# Mutating a minibinder against a Panacea domain-containing protein

A surface that mixes aromatic and aliphatic side chains with charged ones poses a double problem: a binder must cover the nonpolar patches without stripping water from charges it cannot pair. The target here, a Panacea domain-containing protein from Pasteurellaceae, presents such a site to a helical minibinder of 64 residues.

Target sequence: MNNALLVAQYIIHICNERNIPITHLKLQKLLYFVQANFLFNTRQPCFNDKIIALPYGPVVESVFNHFRMRGVGASNLVDEETFDINNLQHIELIDETLDELANFDAFQLVDITHKQSPWRNAFNHATGSEITSTAIRDYFDE

Starting binder: QLSAEEIARYFLEEEEREAGSGPEDFEEAFRPFLDAPSLEQMSPTLRRLLGREYIEAYDAARRQ

A model of the two together, with the target as the first chain:
Amino acid sequence: MNNALLVAQYIIHICNERNIPITHLKLQKLLYFVQANFLFNTRQPCFNDKIIALPYGPVVESVFNHFRMRGVGASNLVDEETFDINNLQHIELIDETLDELANFDAFQLVDITHKQSPWRNAFNHATGSEITSTAIRDYFDE
Amino acid sequence: QLSAEEIARYFLEEEEREAGSGPEDFEEAFRPFLDAPSLEQMSPTLRRLLGREYIEAYDAARRQ
């Protein structure tokens, strides 16, 4: 089990290495799709951090709180010994998600999530409602 | 504690500052797909993550 902040920092690192622009909004969308890819392929979440439905799509609340004051362009990644993504299969699933989606811009990714039931149902229930792992897995199993 | 509207404004302002752009038109999200390979050439992972609704919209737009 990973925590979302560690995954977020890995995503930022990989995007920087590939010269792919990354913003806080794009980071949030990529985290969501990483979680979706894990739930489909392993039946287990990548992280247990809460995902909530906001106007610009799913948001991982803990990561939002971390980066809102720091920005995603800072070089304050944890060192490699605290990069606790040492499971090769986990890294492969994260890398696969980035390979497919990291070149979309943030608003394209938002539009994709707006069309999908996990965000749509949670947001229509109440802004800020949790998007559960069960809702995500059920959608992507279809 | 920020409201949902304040968080939305934060993302909009951050995106404009970092990427130099804002949301001009969400409907233009289909434009990259109009230049992309056919649906049969998309990887299974990409098709799954895009989801049925987005793929159907993409396919409809290409028939134009």
């Amino acid at each position: 089990m990973n925590n979302a902040l560690l995954v977020a920092q890995y995503i930022i690192h990989i995007c920087n290495e590939r010269n792919i622009p990354i913003t806080h909004l794009k980071l949030q969308k990529l985290l969501y799709f990483v979680q979706a890819n894990f739930l489909f392929n392993t039946r287990q979440p990548c992280f247990n951090d809460k995902i909530i439905a906001l106007p610009y799509g799913p948001v991982v609340e803990s990561v939002f709180n971390h980066f809102r004051m720091r920005g995603v362009g800072a070089s304050n990644l944890v060192d490699e010994e605290t990069f606790d993504i040492n499971n090769l299969q986990h890294i492969e699933l994260i890398d696969e998600t980035l390979d497919e989606l990291a070149n979309f811009d943030a608003f394209q990714l938002v539009d994709i999530t707006h069309k999908q039931s996990p965000w749509r149902n949670a947001f229509n229930h109440a802004t800020g409602s949790e998007i559960t792992s069960t809702a995500i897995r059920d959608y992507f199993d279809e | 504690q920020l409201s949902a509207e304040e968080i939305a404004r934060y993302f909009l302002e951050e995106e404009e500052r970092e990427a130099g752009s804002g949301p001009e038109d969400f409907e233009e999200a289909f434009r990259p797909f109009l230049d992309a390979p056919s649906l049969e050439q998309m990887s299974p992972t990409l098709r799954r993550l895009l989801g049925r609704e987005y793929i159907e919209a993409y396919d409809a737009a290409r028939r134009q």

All structures and effects described here are computed predictions, and binding has not been measured. Each step mutates the parent, meaning the best design so far.

## Step 1: E18L/Y54R

Binder E18, in helix 1, grazes target T23, while Y54, in helix 4, rests against target I112 and K115. The predicted effect is neutral, and the parent stays. L18 now lies against T23. R54 forms a salt bridge with target D111 but sits near the positive K115, so attraction and repulsion may cancel.

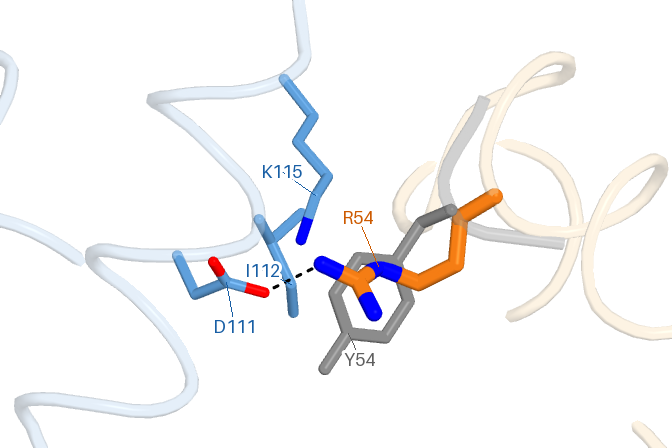
Y54R, with the old side chain in gray, the new one in orange and target D111, I112 and K115 in blue. The close-ups each come from a single predicted structure, whose polar contacts are dashed; some don't hold up in repeat predictions, and the text doesn't count them.

## Step 2: A8E/A29L

Binder A8, in helix 1, nestles against target P55 and Y56; A29, in helix 2, touches target Q108 and makes a backbone hydrogen bond to it. The modelled interface deteriorates. L29 keeps its contacts and adds target D111, but E8 loses P55. A carboxylate may be ill suited to a place against two rings, although either mutation could be responsible.

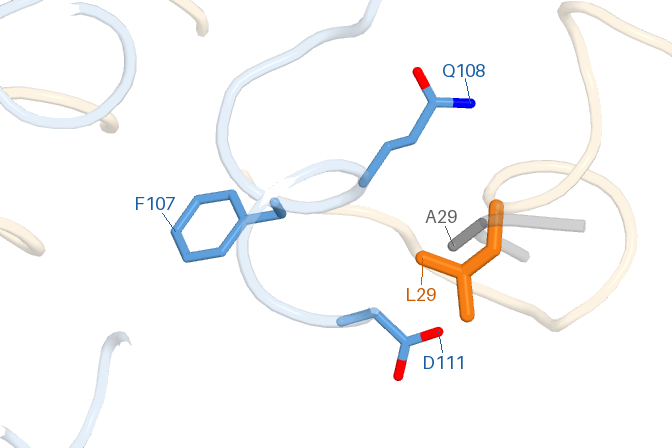
A29L beside target F107, Q108 and D111.

## Step 3: A4I/Y54D

Binder A4, in helix 1, only brushes target L54, P55 and T127, and binder Y54 contacts target I112 and K115. The predicted effect is strongly negative. The binder cannot be placed reliably, leaving no contacts to interpret. Repulsion between the new aspartate and target D111 is one possible cause.

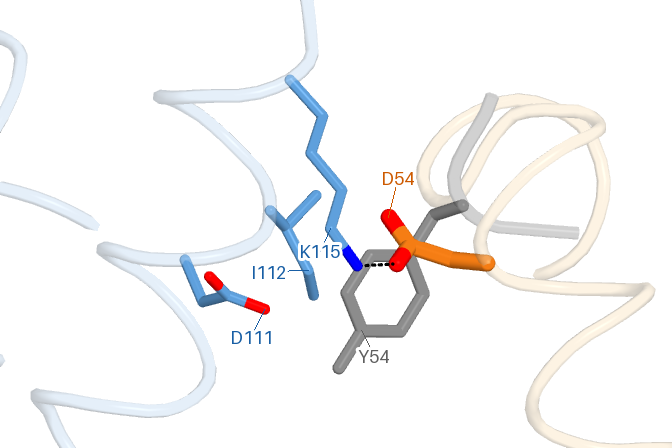
Y54D with target D111, I112 and K115.

## Step 4: P23E/F26L

In helix 2, binder P23 and F26 both meet target F107, and F26 also reaches target Y56 and V110. The pair has a negative predicted effect. E23 makes no lasting contact, and L26 retains only F107. Reduced cover of this hydrophobic patch is the likely cost.

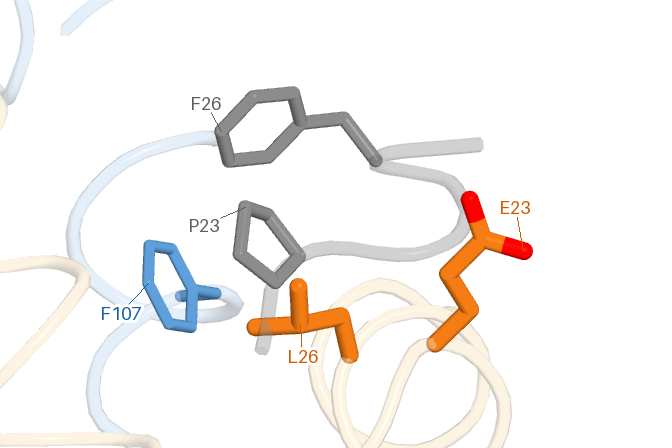
P23E/F26L near target F107, with the old binder overlaid on the new pose.

## Step 5: S21L/L49F

The binder's loop residue S21 has no stable partner. Its L49, in helix 3, touches target F33 and L101 and makes a backbone hydrogen bond to target Q116. The modelled interface improves, and this design becomes the parent.

L21 settles on target D105 and F107. F49 keeps the leucine's interactions and adds target N37, T97 and E100. Both larger side chains probably bury more surface, but their contributions cannot be separated.

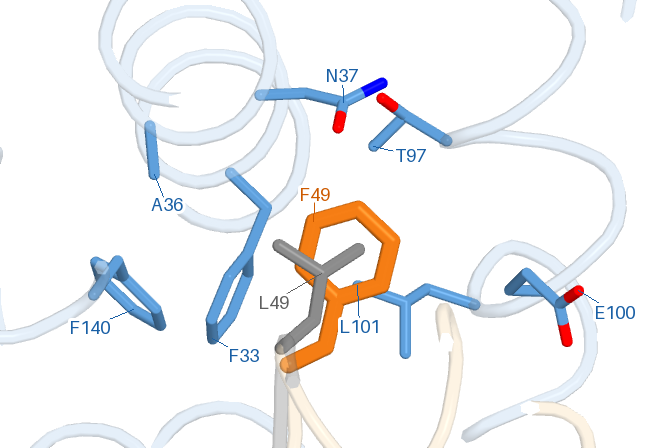
L49F among target F33, A36, N37, T97, E100, L101 and F140.

## Step 6: Q1M/P32R

In this parent, neither the N-terminal Q1 nor P32, in helix 2, contacts the target consistently. The predicted effect is positive, so both mutations are carried forward. M1 remains free, whereas R32 forms a salt bridge with target D105. That pairing is a plausible source of the gain, though it is not tested alone.

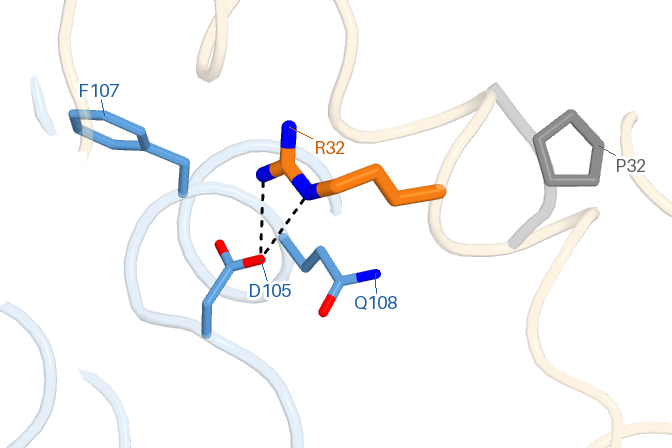
P32R near target D105, F107 and Q108, with the old binder overlaid on the new pose.

## Step 7: G20P/Y54R

Binder G20 lies in a loop without a regular target contact. Y54 now hydrogen-bonds to target D111 while lying against it, I112 and K115. The modelled interface deteriorates sharply.

R54 again pairs with D111 close to the like charge of K115, and gives up I112. P20 finds no partner, and nearby binder residues L21, D25 and F26 each lose a contact, suggesting that the rigid proline may distort the loop.

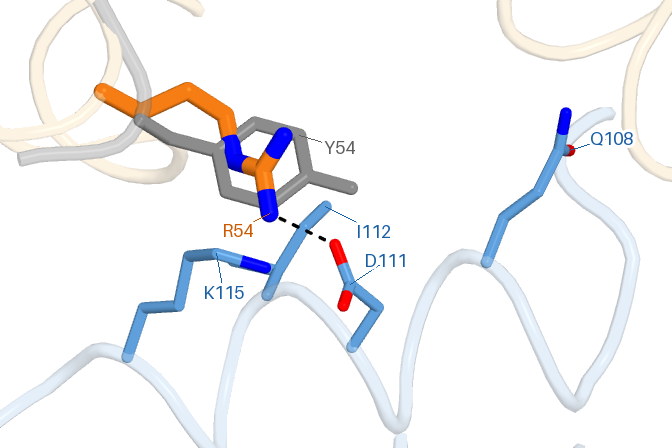
Y54R beside target Q108, D111, I112 and K115.

## Step 8: Y10E/Y54R

Binder Y10, in helix 1, hydrogen-bonds to target H24 and lies across H24, F64 and R68; Y54 covers target D111, I112 and K115. A large negative effect is predicted. E10 forms a salt bridge with R68, and R54 forms one with D111. Two new ion pairs apparently do not repay the packing lost with two aromatic rings.

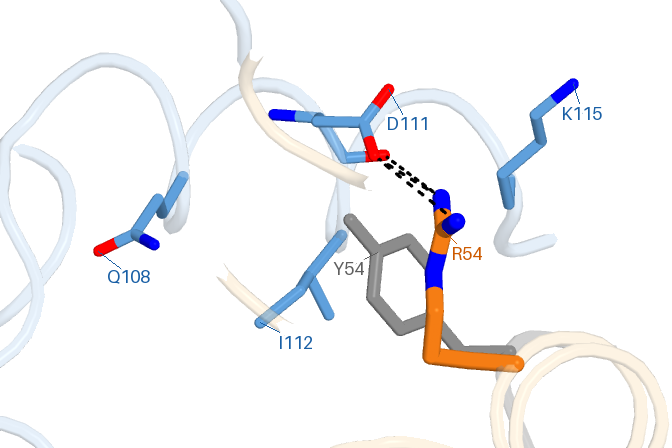
Y54R with target Q108, D111, I112 and K115.

## Step 9: A4P/A8N

Both binder alanines touch target P55, and A8 also meets target Y56. Here the modelled interface deteriorates. P4 contacts target T127 instead, while N8 keeps both partners. The cost may come from the lost P55 contact or from partly burying a polar amide.

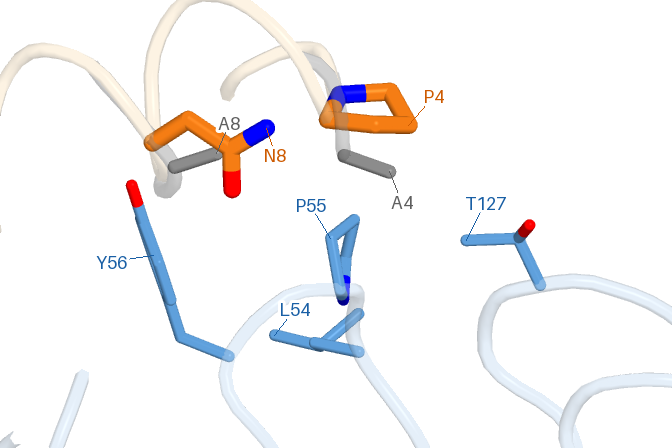
A4P/A8N near target L54, P55, Y56 and T127.

## Step 10: A8L/A29N

Binder A8 faces target P55 and Y56, and A29 now fits against target F107, Q108 and D111. The predicted effect is markedly negative. L8 keeps the same neighbours. N29 trades the alanine's packing for a hydrogen bond to target D105, and binder R32 loses its salt bridge there. The two may compete for D105, and leucine may also crowd position 8.

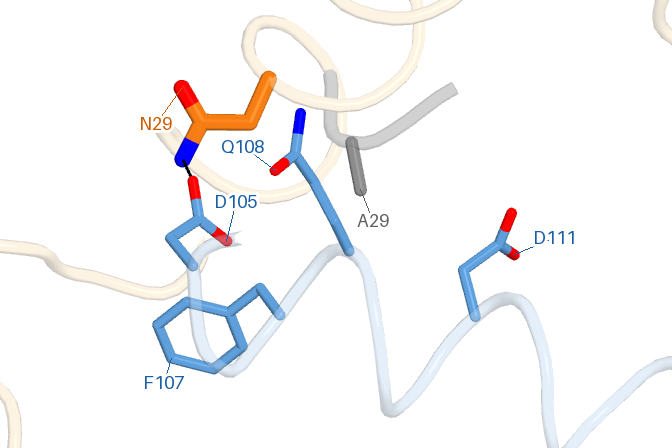
A29N beside target D105, F107, Q108 and D111.

## Step 11: E15L/A19H

In helix 1, binder E15 hydrogen-bonds to target T23 and leans on T23 and F107, while A19 scarcely reaches T23. The modelled interface deteriorates greatly. L15 adds contacts with target L25 and A106, and H19 meets target P21 and T23, but the hydrogen bond from position 15 is gone. That polar interaction may be worth more than the added packing.

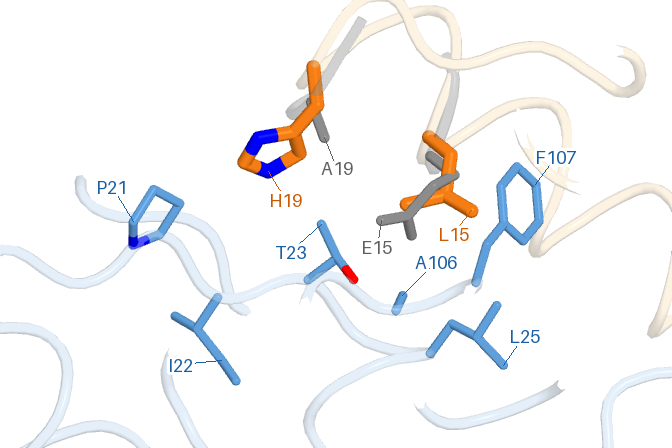
E15L/A19H among target P21, I22, T23, L25, A106 and F107.

## Step 12: L2A/Y54R

Binder L2, ahead of helix 1, lies on target F64 and R68, and Y54 on target D111, I112 and K115. The predicted effect is again strongly negative. A2 hardly reaches R68, and R54 pairs with D111 while pressed against the positive K115. Since Y54R is tolerated in step 1, shortening L2 may be the greater cost, although the parent and accompanying mutation differ.

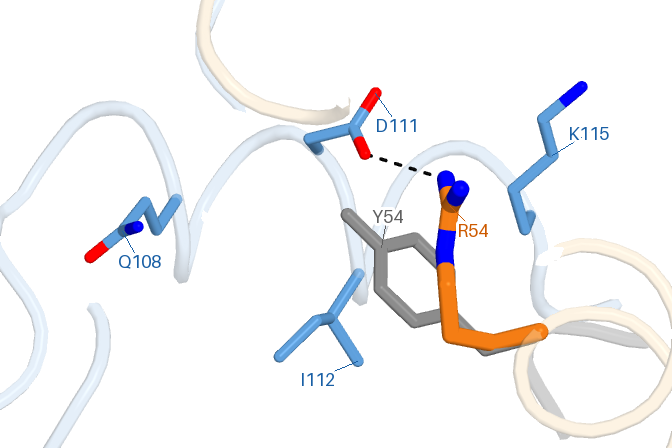
Y54R near target Q108, D111, I112 and K115.

## Step 13: A8N/A19R

Binder A8 sits against target P55 and Y56, with A19 at the fringe of target T23. The modelled interface deteriorates. N8 retains both neighbours and R19 gains packing with target P21 and T23, so these contacts do not explain the result. A8N also appears in step 9, hinting that its amide fits poorly.

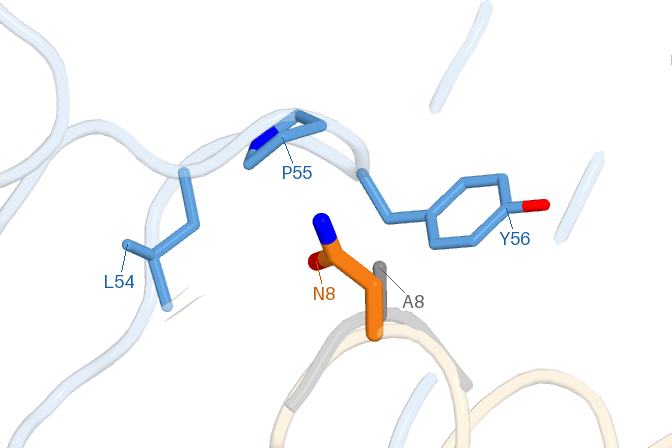
A8N beside target L54, P55 and Y56.

## Step 14: E14D/R48K

Binder E14, in helix 1, touches target H24 and hydrogen-bonds to its backbone; R48, in helix 3, rests on target F40. The modelled interface is about as good as before, and the parent is retained. The shorter D14 loses its hydrogen bond, while K48 keeps F40 and gains packing and a backbone hydrogen bond at target F140. Loss and gain may balance.

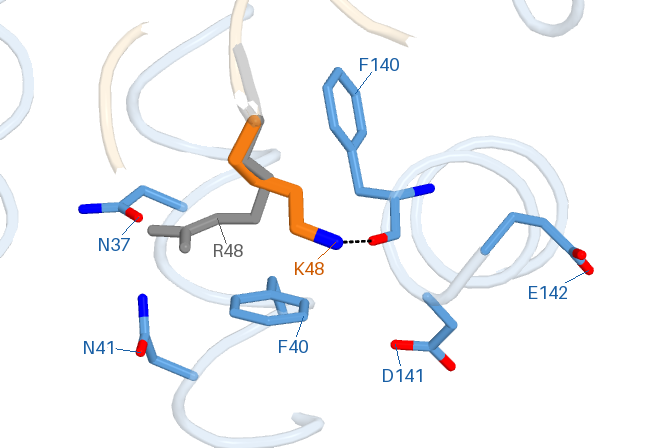
R48K among target N37, F40, N41, F140, D141 and E142.

## Step 15: A29I/L46R

Binder A29 contacts target F107, Q108 and D111, and L46, in helix 3, contacts target E100 and F104. The predicted effect is large and negative. R46 gains a salt bridge with E100 but leaves F104. I29 loses D111, and binder L21 and D25 come away from F107. Lost cover of both target rings probably outweighs the ion pair.

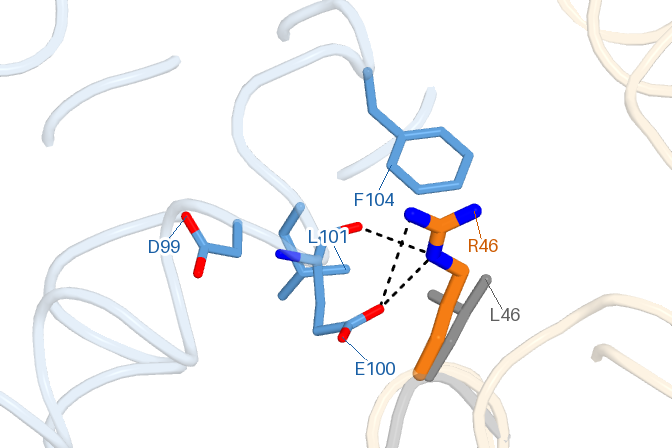
L46R beside target D99, E100, L101 and F104.

## Step 16: F30I/E53D

Binder F30, in helix 2, just skims target D111, while E53, in helix 4, touches and hydrogen-bonds to target Y139. The modelled interface deteriorates severely. I30 contacts D111, but D53 seems too short to hold Y139. Removing the F30 ring could also disturb the binder's own core.

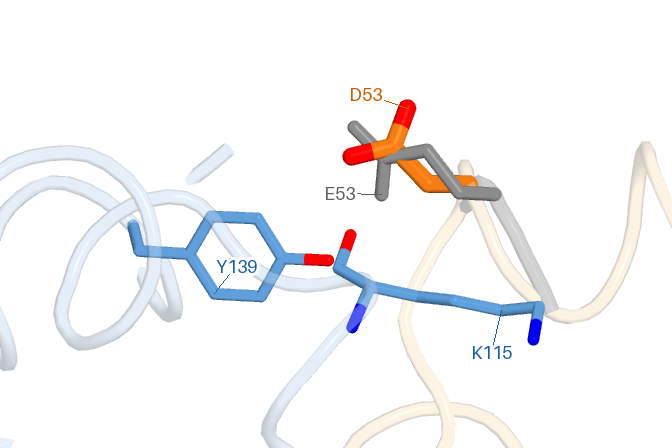
E53D near target K115 and Y139.

## The final design: Q1M/S21L/P32R/L49F

The best design is the one made in step 6, which also carries the mutations of step 5. Its modelled interface is much improved over the start and is predicted with confidence.

Final binder: MLSAEEIARYFLEEEEREAGLGPEDFEEAFRRFLDAPSLEQMSPTLRRFLGREYIEAYDAARRQ

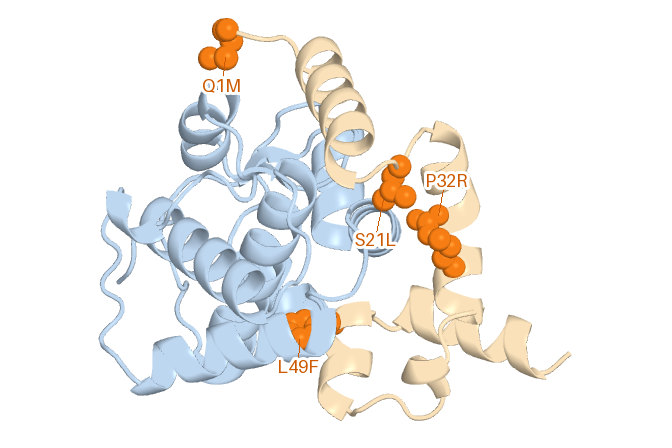
The final complex, with the target in pale blue, the binder in pale orange and the side chains of Q1M/S21L/P32R/L49F as orange spheres.

## What this target wants from a binder

The predictions favor large nonpolar or aromatic side chains across the site. Binder L2, I7, Y10 and F11 surround target F64; binder L21 and F26 cover target F107; and binder F33 and L46 cover target F104. Phenylalanine at binder position 49 reaches across target F33, N37 and L101, and tyrosine at 54 combines packing with a hydrogen bond to target D111.

Around these, the favored polar residues are long ones: binder E15 for target T23, R32 for target D105 and E53 for target Y139. Binder positions 8 and 29 appear best left as alanine, since every design that enlarges either fares worse.

Because the mutations come in pairs, these preferences remain inferences. Taken together, the predictions argue against shortening the hydrophobic anchors, placing proline at binder position 20, or giving up established packing to gain a salt bridge.